# Antibody design against a DUF1844 domain-containing protein

The target is a DUF1844 domain-containing protein from Desulfobacterales.

Target sequence: MPEINFITFLLSLNSSALVHLGQHADPTSGATAKNLPVAKQTIDVIAMLEEKTRGNLTDEEKRLLTNVLYELRLLYVKETGGE

Starting Fv, with VH and VL each numbered sequentially: VH: QVQLVQSGAEVKKPGSSVKVSCKASGGIRLSDEFGWVRQAPGQGLEWVGSVFVALGKTNYARKFQGRVTITADKSSNIAYMELTSLRFEDTAVYYCARSNLVYPLFPPRIINTGMDVWGQGTTVTVSS VL: QSALTQPPSASGSPGQSVTISCTGTYNDLGDDNSVSWYQQHAGKVPKLMIFEDSKRPSGVPDRFSGSKSGNTASLTVSGLQAEDEADYYCSSFNTNTLYSVFGGGTKLTVL

Predicted complex (target, then binder):
Amino acid sequence: MPEINFITFLLSLNSSALVHLGQHADPTSGATAKNLPVAKQTIDVIAMLEEKTRGNLTDEEKRLLTNVLYELRLLYVKETGGE
Amino acid sequence: QVQLVQSGAEVKKPGSSVKVSCKASGGIRLSDEFGWVRQAPGQGLEWVGSVFVALGKTNYARKFQGRVTITADKSSNIAYMELTSLRFEDTAVYYCARSNLVYPLFPPRIINTGMDVWGQGTTVTVSS
Amino acid sequence: QSALTQPPSASGSPGQSVTISCTGTYNDLGDDNSVSWYQQHAGKVPKLMIFEDSKRPSGVPDRFSGSKSGNTASLTVSGLQAEDEADYYCSSFNTNTLYSVFGGGTKLTVL
Repeated sequence: MPEINFITFLLSLNSSALVHLGQHADPTSGATAKNLPVAKQTIDVIAMLEEKTRGNLTDEEKRLLTNVLYELRLLYVKETGGE
Repeated sequence: QVQLVQSGAEVKKPGSSVKVSCKASGGIRLSDEFGWVRQAPGQGLEWVGSVFVALGKTNYARKFQGRVTITADKSSNIAYMELTSLRFEDTAVYYCARSNLVYPLFPPRIINTGMDVWGQGTTVTVSS
Repeated sequence: QSALTQPPSASGSPGQSVTISCTGTYNDLGDDNSVSWYQQHAGKVPKLMIFEDSKRPSGVPDRFSGSKSGNTASLTVSGLQAEDEADYYCSSFNTNTLYSVFGGGTKLTVL
């Protein structure tokens, strides 16, 4: 990461989840392919961060984390076929 | 999939302001950059500025600093560009365009995907 | 005057290759910059042809290729076709400052 802070780290996790949700091409291979189990695992990591950082985030950091989780969970449900 | 639909043409007097809207039909994502690029008659493309949704950051080309405000509203899925103190040389077609920032971890870097979706353009004419 | 310098025109015959250059300072085309190329037909909106110096978006033919070396980016169009006649713009994005600049554009004529 060119600049290391909580926001850029969180954006890196978001990018990884989006790759595995099939929303972005893999930056290494250039291929687009879903890996929903890994996407879910990445979302769960972000959810764990929300719990472990409670009371310790700036308003900006908390807002981003909440929005990232909301957006990724919505996409995950959509990609699992919405049942 | 994503479409950008801009507000209609504007005729403005010098010294006034214009606010151009850009509706993103696929929604605004945290990874999005919304850039504004203008093209004066017979001229090339010129970057005006961008908003980076997740970073909450806006950057403007030096020549527009102090006269332009760019925003994105995730709740309405509309990006805006407001240009104030209009001059005759501000006459141009103003495009909104979307790109994404991707943050790979291994190795860590920032990838800009380029402006892959463009609005239809909004003609702003500044005349007396 | 543009921060990135392109030749104002370029030309080639059908089937030939043409390379359009884009030059700038280290701050505009150095190691922290990623280059995109845009095609614009008369009266149309720009279309992304190349991003991240050399990558093609889906739907762009592989006869379009990009490269960057030193403070110079290049777009090469091989196997020229009549529909390649358009204006071509380079653009640079600085990954540290998050600023963008465009080149002045090159009018490509297919003879």

All structures and binding effects described here are predicted by computer, not measured in a laboratory.

## VH loop contacts

What happens with VH Pro104→Leu, replacing a proline that rests against target Pro27?

Prediction: The change is predicted to boost binding, and this design becomes the parent, the one that later changes build on. Leu104 only grazes Pro27, while VL Asn96 gains a hydrogen bond to the backbone of target Met1. Removing the proline may let CDR-H3 settle differently.

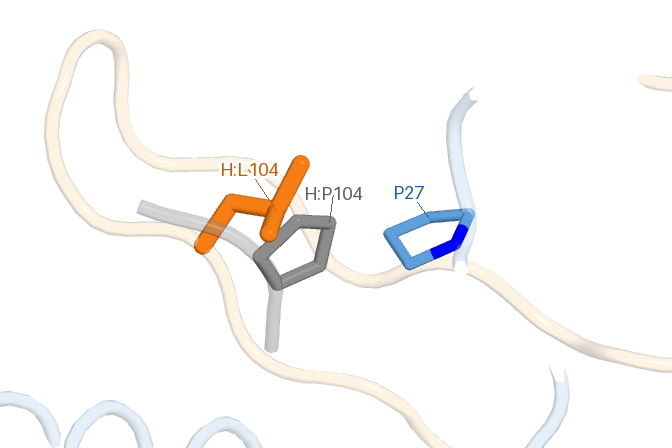
VH Pro104→Leu near target Pro27, with the old side chain in gray, the new one in orange and the target in blue. The close-ups each come from a single predicted structure, whose polar contacts are dashed; only those that persist from model to model count as bonds in the text.

How does VH Leu30→Phe/Leu104→Phe fare? Leu30, in CDR-H1, lies against target Leu64, Asn67, Val68 and Glu71, while Leu104 brushes Pro27.

Prediction: The design comes out behind in the prediction and is set aside. It yields no reliable binding pose. A rigid ring may be too bulky at one or both sites, but the changes cannot be judged separately.

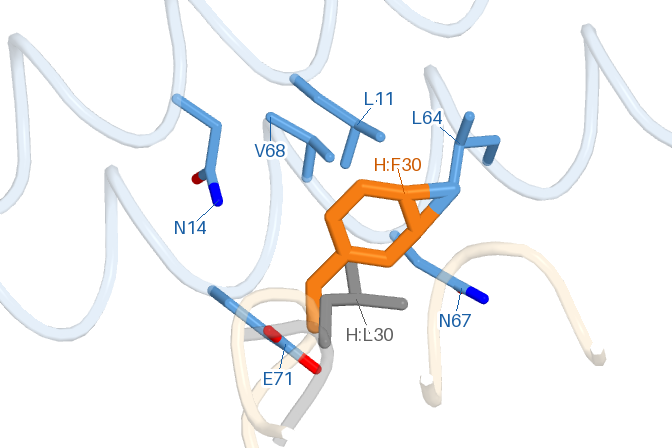
VH Leu30→Phe with target Leu11, Asn14, Leu64, Asn67, Val68 and Glu71.

What about VH Tyr103→Asp/Leu104→Asn? Tyr103 covers target Leu11 and Ser12 and hydrogen-bonds to Ser15 through its backbone, and Leu104 sits at the edge of Pro27.

Prediction: The pair is predicted to diminish binding greatly and is dropped. The model cannot place this antibody with confidence. Small polar side chains probably cover Leu11 and Pro27 poorly, though neither change is isolated.

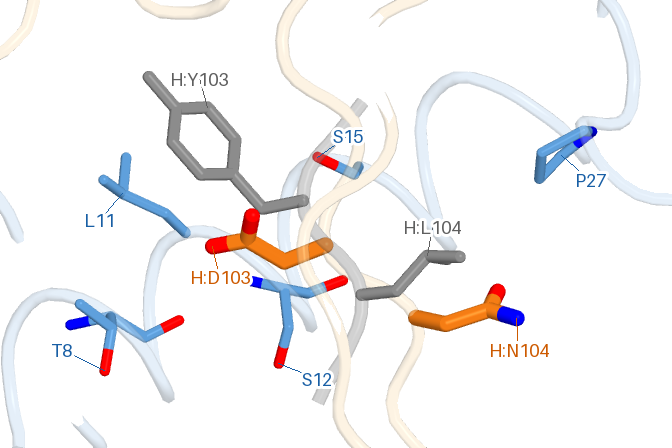
VH Tyr103→Asp/Leu104→Asn with target Thr8, Leu11, Ser12, Ser15 and Pro27.

## Around target His24 and Pro27

What does VL Lys55→Val do? This CDR-L2 lysine hydrogen-bonds to the backbone of target Pro27.

Prediction: Predicted binding is about the same, so the parent keeps lysine. Valine cannot make the bond and only skims target Pro27 through Gly30. The bond probably contributes little, as is common where water can compete.

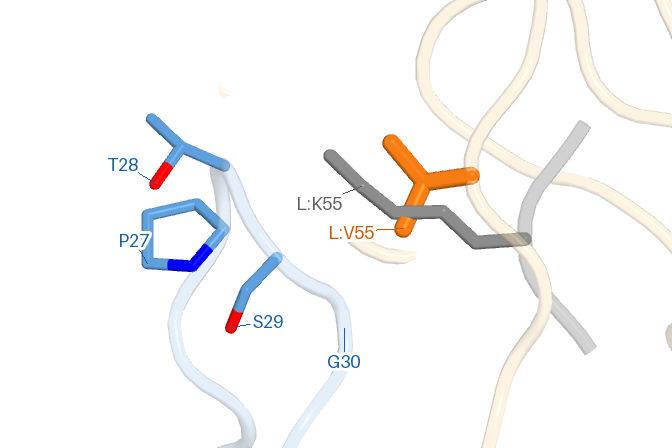
VL Lys55→Val beside target Pro27, Thr28, Ser29 and Gly30.

And VH Val102→Ile, at a CDR-H3 position that leans on target His24?

Prediction: This change is expected to help and is carried forward. Isoleucine keeps the His24 contact, and VH Leu55 now meets target Leu11. The extra carbon may fill the space better while preserving valine's branched shape.

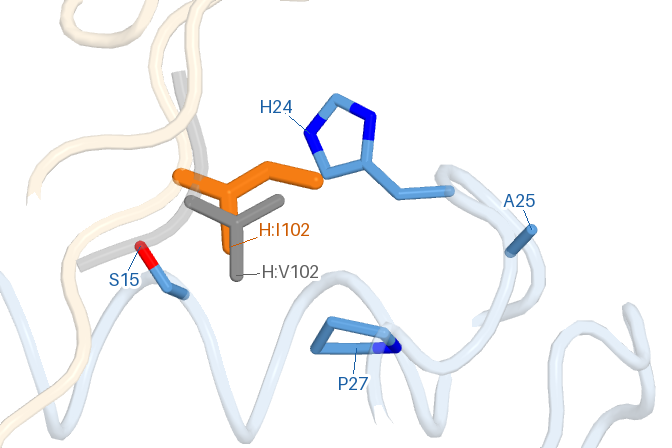
VH Val102→Ile with target Ser15, His24, Ala25 and Pro27.

## CDR-H3 at target Leu11 and Pro2

What follows from VH Tyr103→Phe, which removes the hydroxyl from the ring lying over target Leu11 and Ser12?

Prediction: The design is predicted to bind more tightly and becomes the parent. Phe103 retains both contacts and the backbone hydrogen bond to Ser15. Elsewhere, VH Phe52 reaches target Leu11, VH Leu55 reaches Ile7 and VH Arg29 settles against Glu71, while VH Leu30 leaves Leu64 and VH Ala54 draws back from Leu11. A wholly nonpolar ring probably suits this patch better.

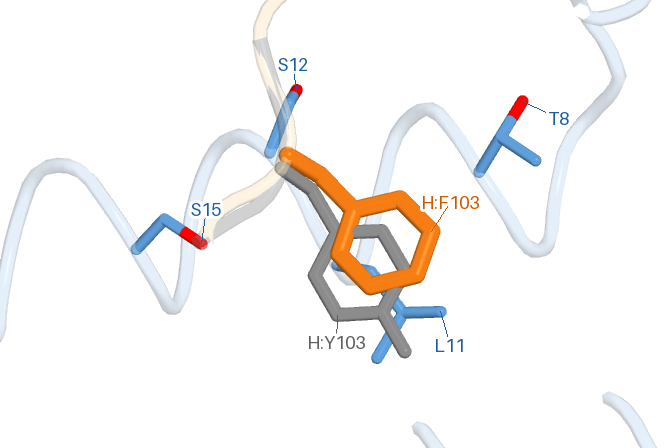
VH Tyr103→Phe with target Thr8, Leu11, Ser12 and Ser15.

How about VH Arg109→Lys, where the arginine makes only glancing contact with target Pro2?

Prediction: Binding is expected to stay much as it is, and arginine remains. Lysine is just as peripheral to Pro2, although VH Leu104 moves closer to target Pro27. Either long, positive side chain seems acceptable here.

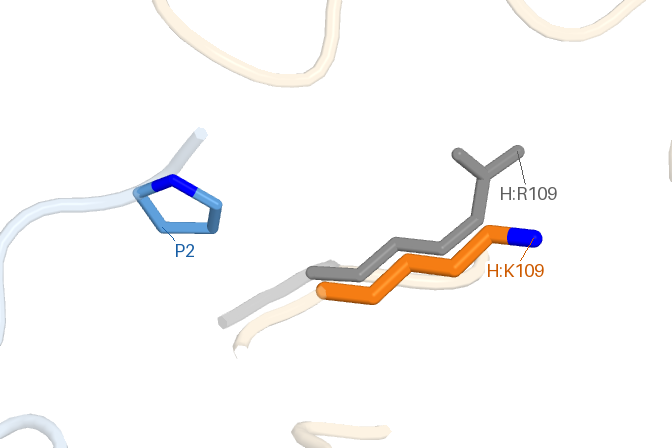
VH Arg109→Lys near target Pro2.

## CDR-H1, CDR-H2 and their neighbors

What is the effect of VH Ser31→Arg? The serine lightly touches target Leu18 and His24.

Prediction: The design comes out far behind in the prediction and is discarded. Arg31 presses against Leu18 and His24 and hydrogen-bonds to Gln23. However, VH Arg29 loses its own bond to Gln23 and its contact with Glu71, and VH Phe52 leaves Leu11. Although VH Leu30 and Ala54 regain their earlier contacts, the large side chain appears to displace more useful ones.

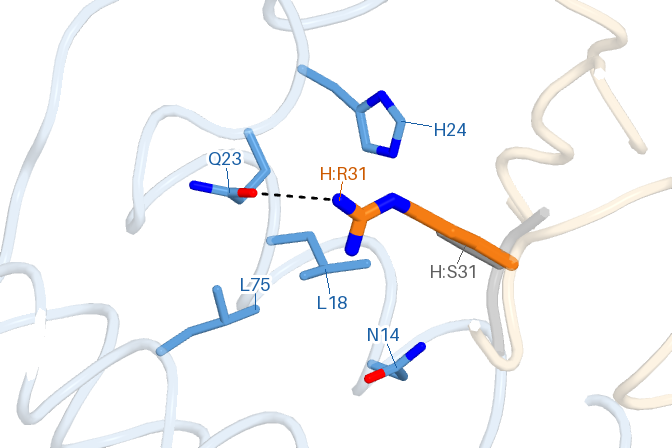
VH Ser31→Arg among target Asn14, Leu18, Gln23, His24 and Leu75.

What comes of VH Arg29→Leu/Leu55→Phe? Arg29 hydrogen-bonds to target Gln23 and lies along Glu71, and Leu55 touches Ile7 and Leu11.

Prediction: Together they are expected to hurt, and neither is kept. Leu29 meets Glu71 and Leu75 but cannot bond to Gln23. Phe55 keeps the leucine's partners, yet VH Phe52 loses Leu11, perhaps through crowding. New contacts from VH Asn100 to target His24 and from VL Phe51 to Ala25 and Gly30 apparently do not compensate.

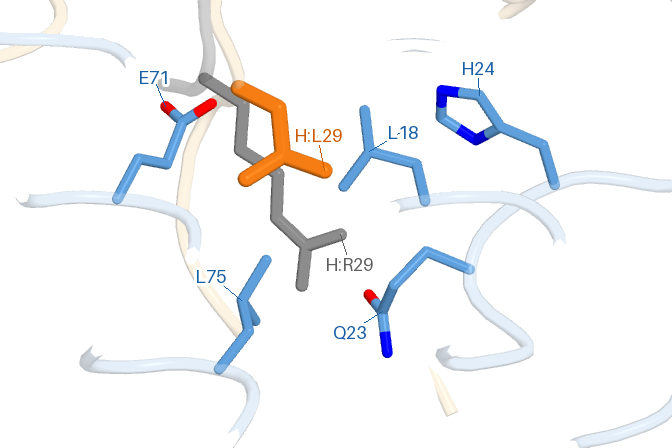
VH Arg29→Leu with target Leu18, Gln23, His24, Glu71 and Leu75.

What if VH Phe52→Gly removes the CDR-H2 ring that sits against target Leu11?

Prediction: The design is predicted to bind much more weakly, so phenylalanine stays. Gly52 has no lasting target contact, and VH Leu55 loses Ile7, though VH Leu30 and Ala54 return to Leu64 and Leu11. The ring probably both covers Leu11 and supports its own loop.

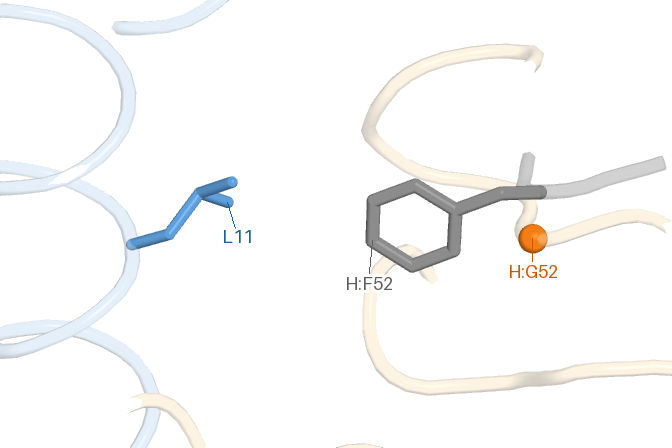
VH Phe52→Gly near target Leu11.

How does VH Ala54→Gly compare, given that the alanine only brushes target Leu11 and Leu64?

Prediction: This change is predicted to diminish binding and is not adopted. Gly54 stays loosely near Ile7, Leu11 and Leu64, and VH Leu30 regains Leu64. VH Arg29 loses Gln23 and Glu71, and VH Phe52 loses Leu11. Glycine's flexibility may unsettle the loop and its neighbors.

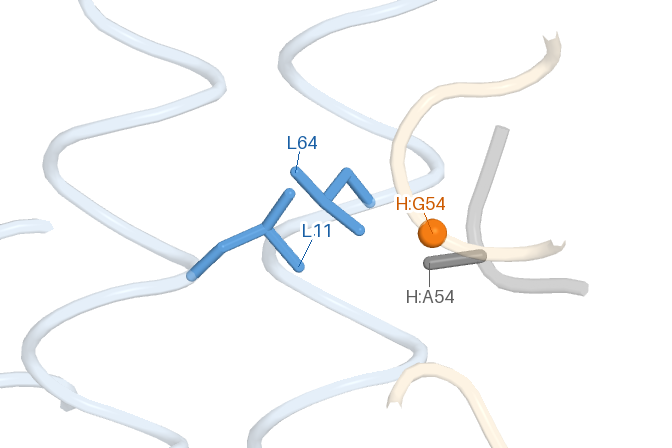
VH Ala54→Gly with target Leu11 and Leu64.

What results from VH Arg29→Ile/Leu105→Gly? Arg29 engages target Gln23 and Glu71, while Leu105, in CDR-H3, nestles against Ile4, Phe9 and Ser12.

Prediction: The pair is expected to hurt badly, and the parent stands. Ile29 hardly reaches Gln23, His24 and Leu75, and Gly105 offers only a backbone hydrogen bond to Ser12. VH Pro107 picks up target Ile4, but VH Pro108 loses Met1 and Ile4. Two separate patches are thinned, and either could account for the loss.

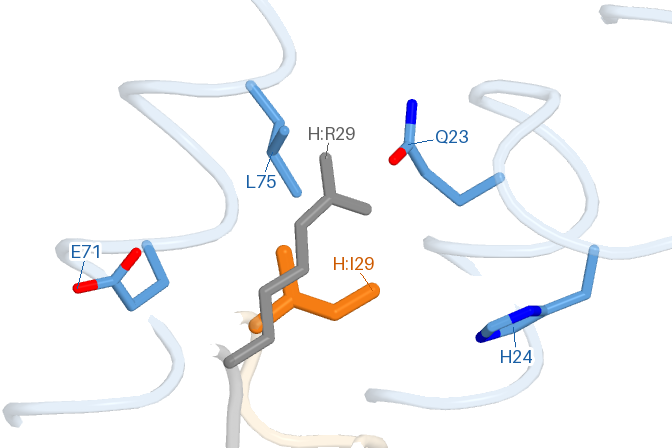
VH Arg29→Ile with target Gln23, His24, Glu71 and Leu75.

What about VH Asn100→Lys, at a CDR-H3 residue touching target His24?

Prediction: The design comes out roughly level in the prediction, and asparagine is retained. Lysine also rests on His24. VH Leu104 closes on target Pro27 and VL Asp32 bonds to the Met1 backbone, while VH Arg29 loses its bond to Gln23. These shifts may offset each other.

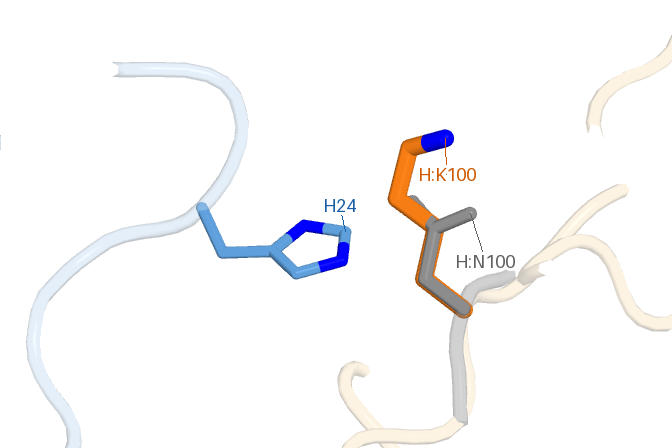
VH Asn100→Lys beside target His24.

And VH Phe52→Glu, which puts an acid in place of the ring contacting target Leu11?

Prediction: Weaker binding is predicted, so the change is left out. Glu52 makes no persistent contact with the target. The loss is milder than with glycine, but both results suggest that Leu11 favors a large nonpolar partner here.

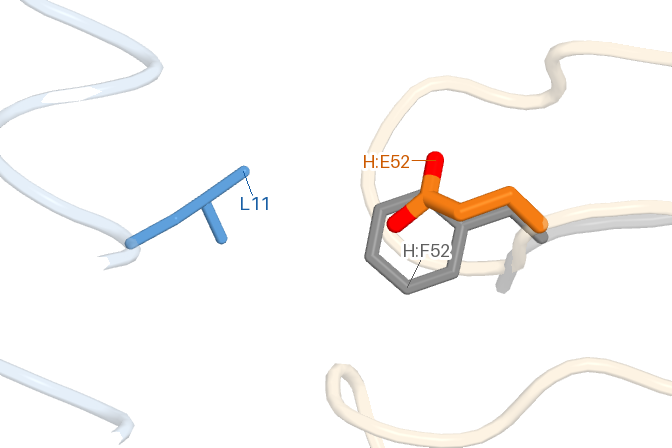
VH Phe52→Glu near target Leu11.

## The target's N-terminal segment

How does VH Leu105→Pro with VL Asn96→Leu fare? Leu105 contacts target Ile4, Phe9 and Ser12, while Asn96, in CDR-L3, now only skims Met1 and Pro2.

Prediction: The pair comes out ahead in the prediction, and both changes enter the parent. Pro105 keeps Phe9 and Ser12 but gives up Ile4. Leu96 fits against Met1 and Pro2, and VL Asp32 hydrogen-bonds to the Met1 backbone. Leucine plausibly suits these nonpolar partners, and proline, unlike glycine, may steady CDR-H3 while still covering Phe9. Their separate shares are unknown.

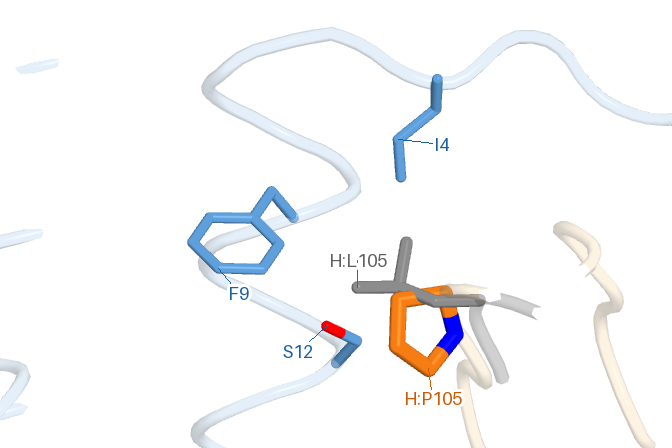
VH Leu105→Pro with target Ile4, Phe9 and Ser12.

## The interface rim

What does VH Asp116→Gly with VL Lys55→Arg do? Asp116 has no stable target contact, and Lys55 in this parent only grazes target Pro27.

Prediction: Little change in binding is expected, and neither is carried forward. Gly116 also stays clear of the target, while Arg55 hydrogen-bonds to the Pro27 backbone. Together with the valine result, this suggests that the bond matters little.

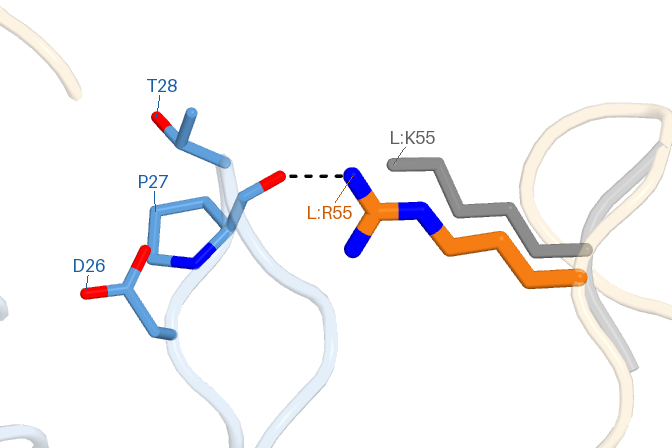
VL Lys55→Arg beside target Asp26, Pro27 and Thr28.

What happens with VH Asp32→Asn/Glu33→Leu, at two CDR-H1 positions that make no steady contact with the target?

Prediction: The pair is predicted to boost binding and is kept. Neither new residue engages the target, so direct contacts do not explain the gain. Removing two negative charges might improve the electrostatics or the loop's shape.

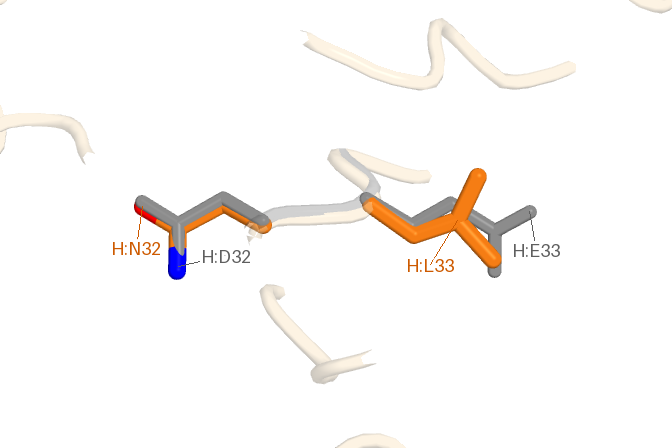
VH Asp32→Asn/Glu33→Leu, with no target residue close enough to be drawn.

## The resulting interface

The best design carries VH Asp32→Asn/Glu33→Leu/Val102→Ile/Tyr103→Phe/Pro104→Leu/Leu105→Pro and VL Asn96→Leu. It is predicted to bind far more tightly than the starting antibody, and its interface is modelled with confidence.

Its sequence: VH: QVQLVQSGAEVKKPGSSVKVSCKASGGIRLSNLFGWVRQAPGQGLEWVGSVFVALGKTNYARKFQGRVTITADKSSNIAYMELTSLRFEDTAVYYCARSNLIFLPFPPRIINTGMDVWGQGTTVTVSS VL: QSALTQPPSASGSPGQSVTISCTGTYNDLGDDNSVSWYQQHAGKVPKLMIFEDSKRPSGVPDRFSGSKSGNTASLTVSGLQAEDEADYYCSSFNTLTLYSVFGGGTKLTVL

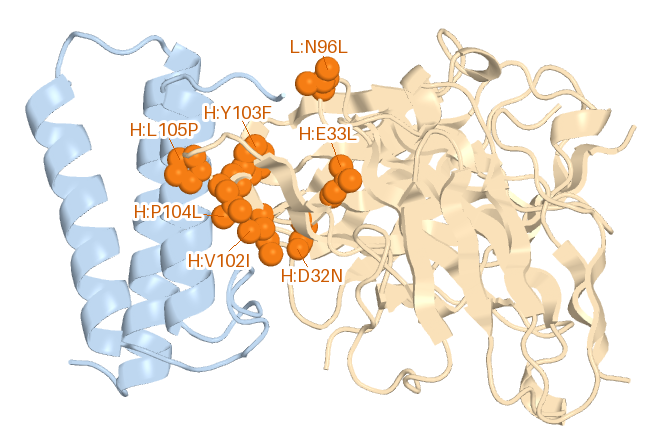
The whole final complex, with the target in pale blue, the antibody in pale orange and side chains that differ from the start as orange spheres.

What does this target want from a binder?

The predictions favor nonpolar cover over the target helix running through Ile7, Phe9 and Leu11. Phenylalanines at VH 52 and 103 meet Leu11, and the backbone of 103 bonds to Ser15. VH Leu55 covers Ile7, and VH Pro105 and Phe106 cover Phe9. Aliphatic side chains also suit the target's loops: VH Ile102 at His24, VH Leu104 and Ile111 at Pro27, and VH Pro108, VH Ile110 and VL Leu96 at the N-terminus.

Around target Glu71, the favored arrangement mixes polar and nonpolar contacts. VH Arg29 lies along Glu71 and bonds to Gln23, VH Leu30 rests on Asn67, Val68 and Glu71, and framework VH Lys74 forms a salt bridge with Glu71, though that lysine is never varied. The predictions also favor the neutral pair at VH 32 and 33, and are largely indifferent to the changes tried at VH 100, 109 and 116 and VL 55.

They argue against arginine in place of the small VH Ser31, glycine at VH 52 or 54, and glutamate at VH 52. Evidence from paired changes alone also counts against replacing VH Arg29 with an aliphatic residue, adding rings at VH 30, 55 or 104, putting glycine at VH 105, or making VH 103 and 104 small and polar.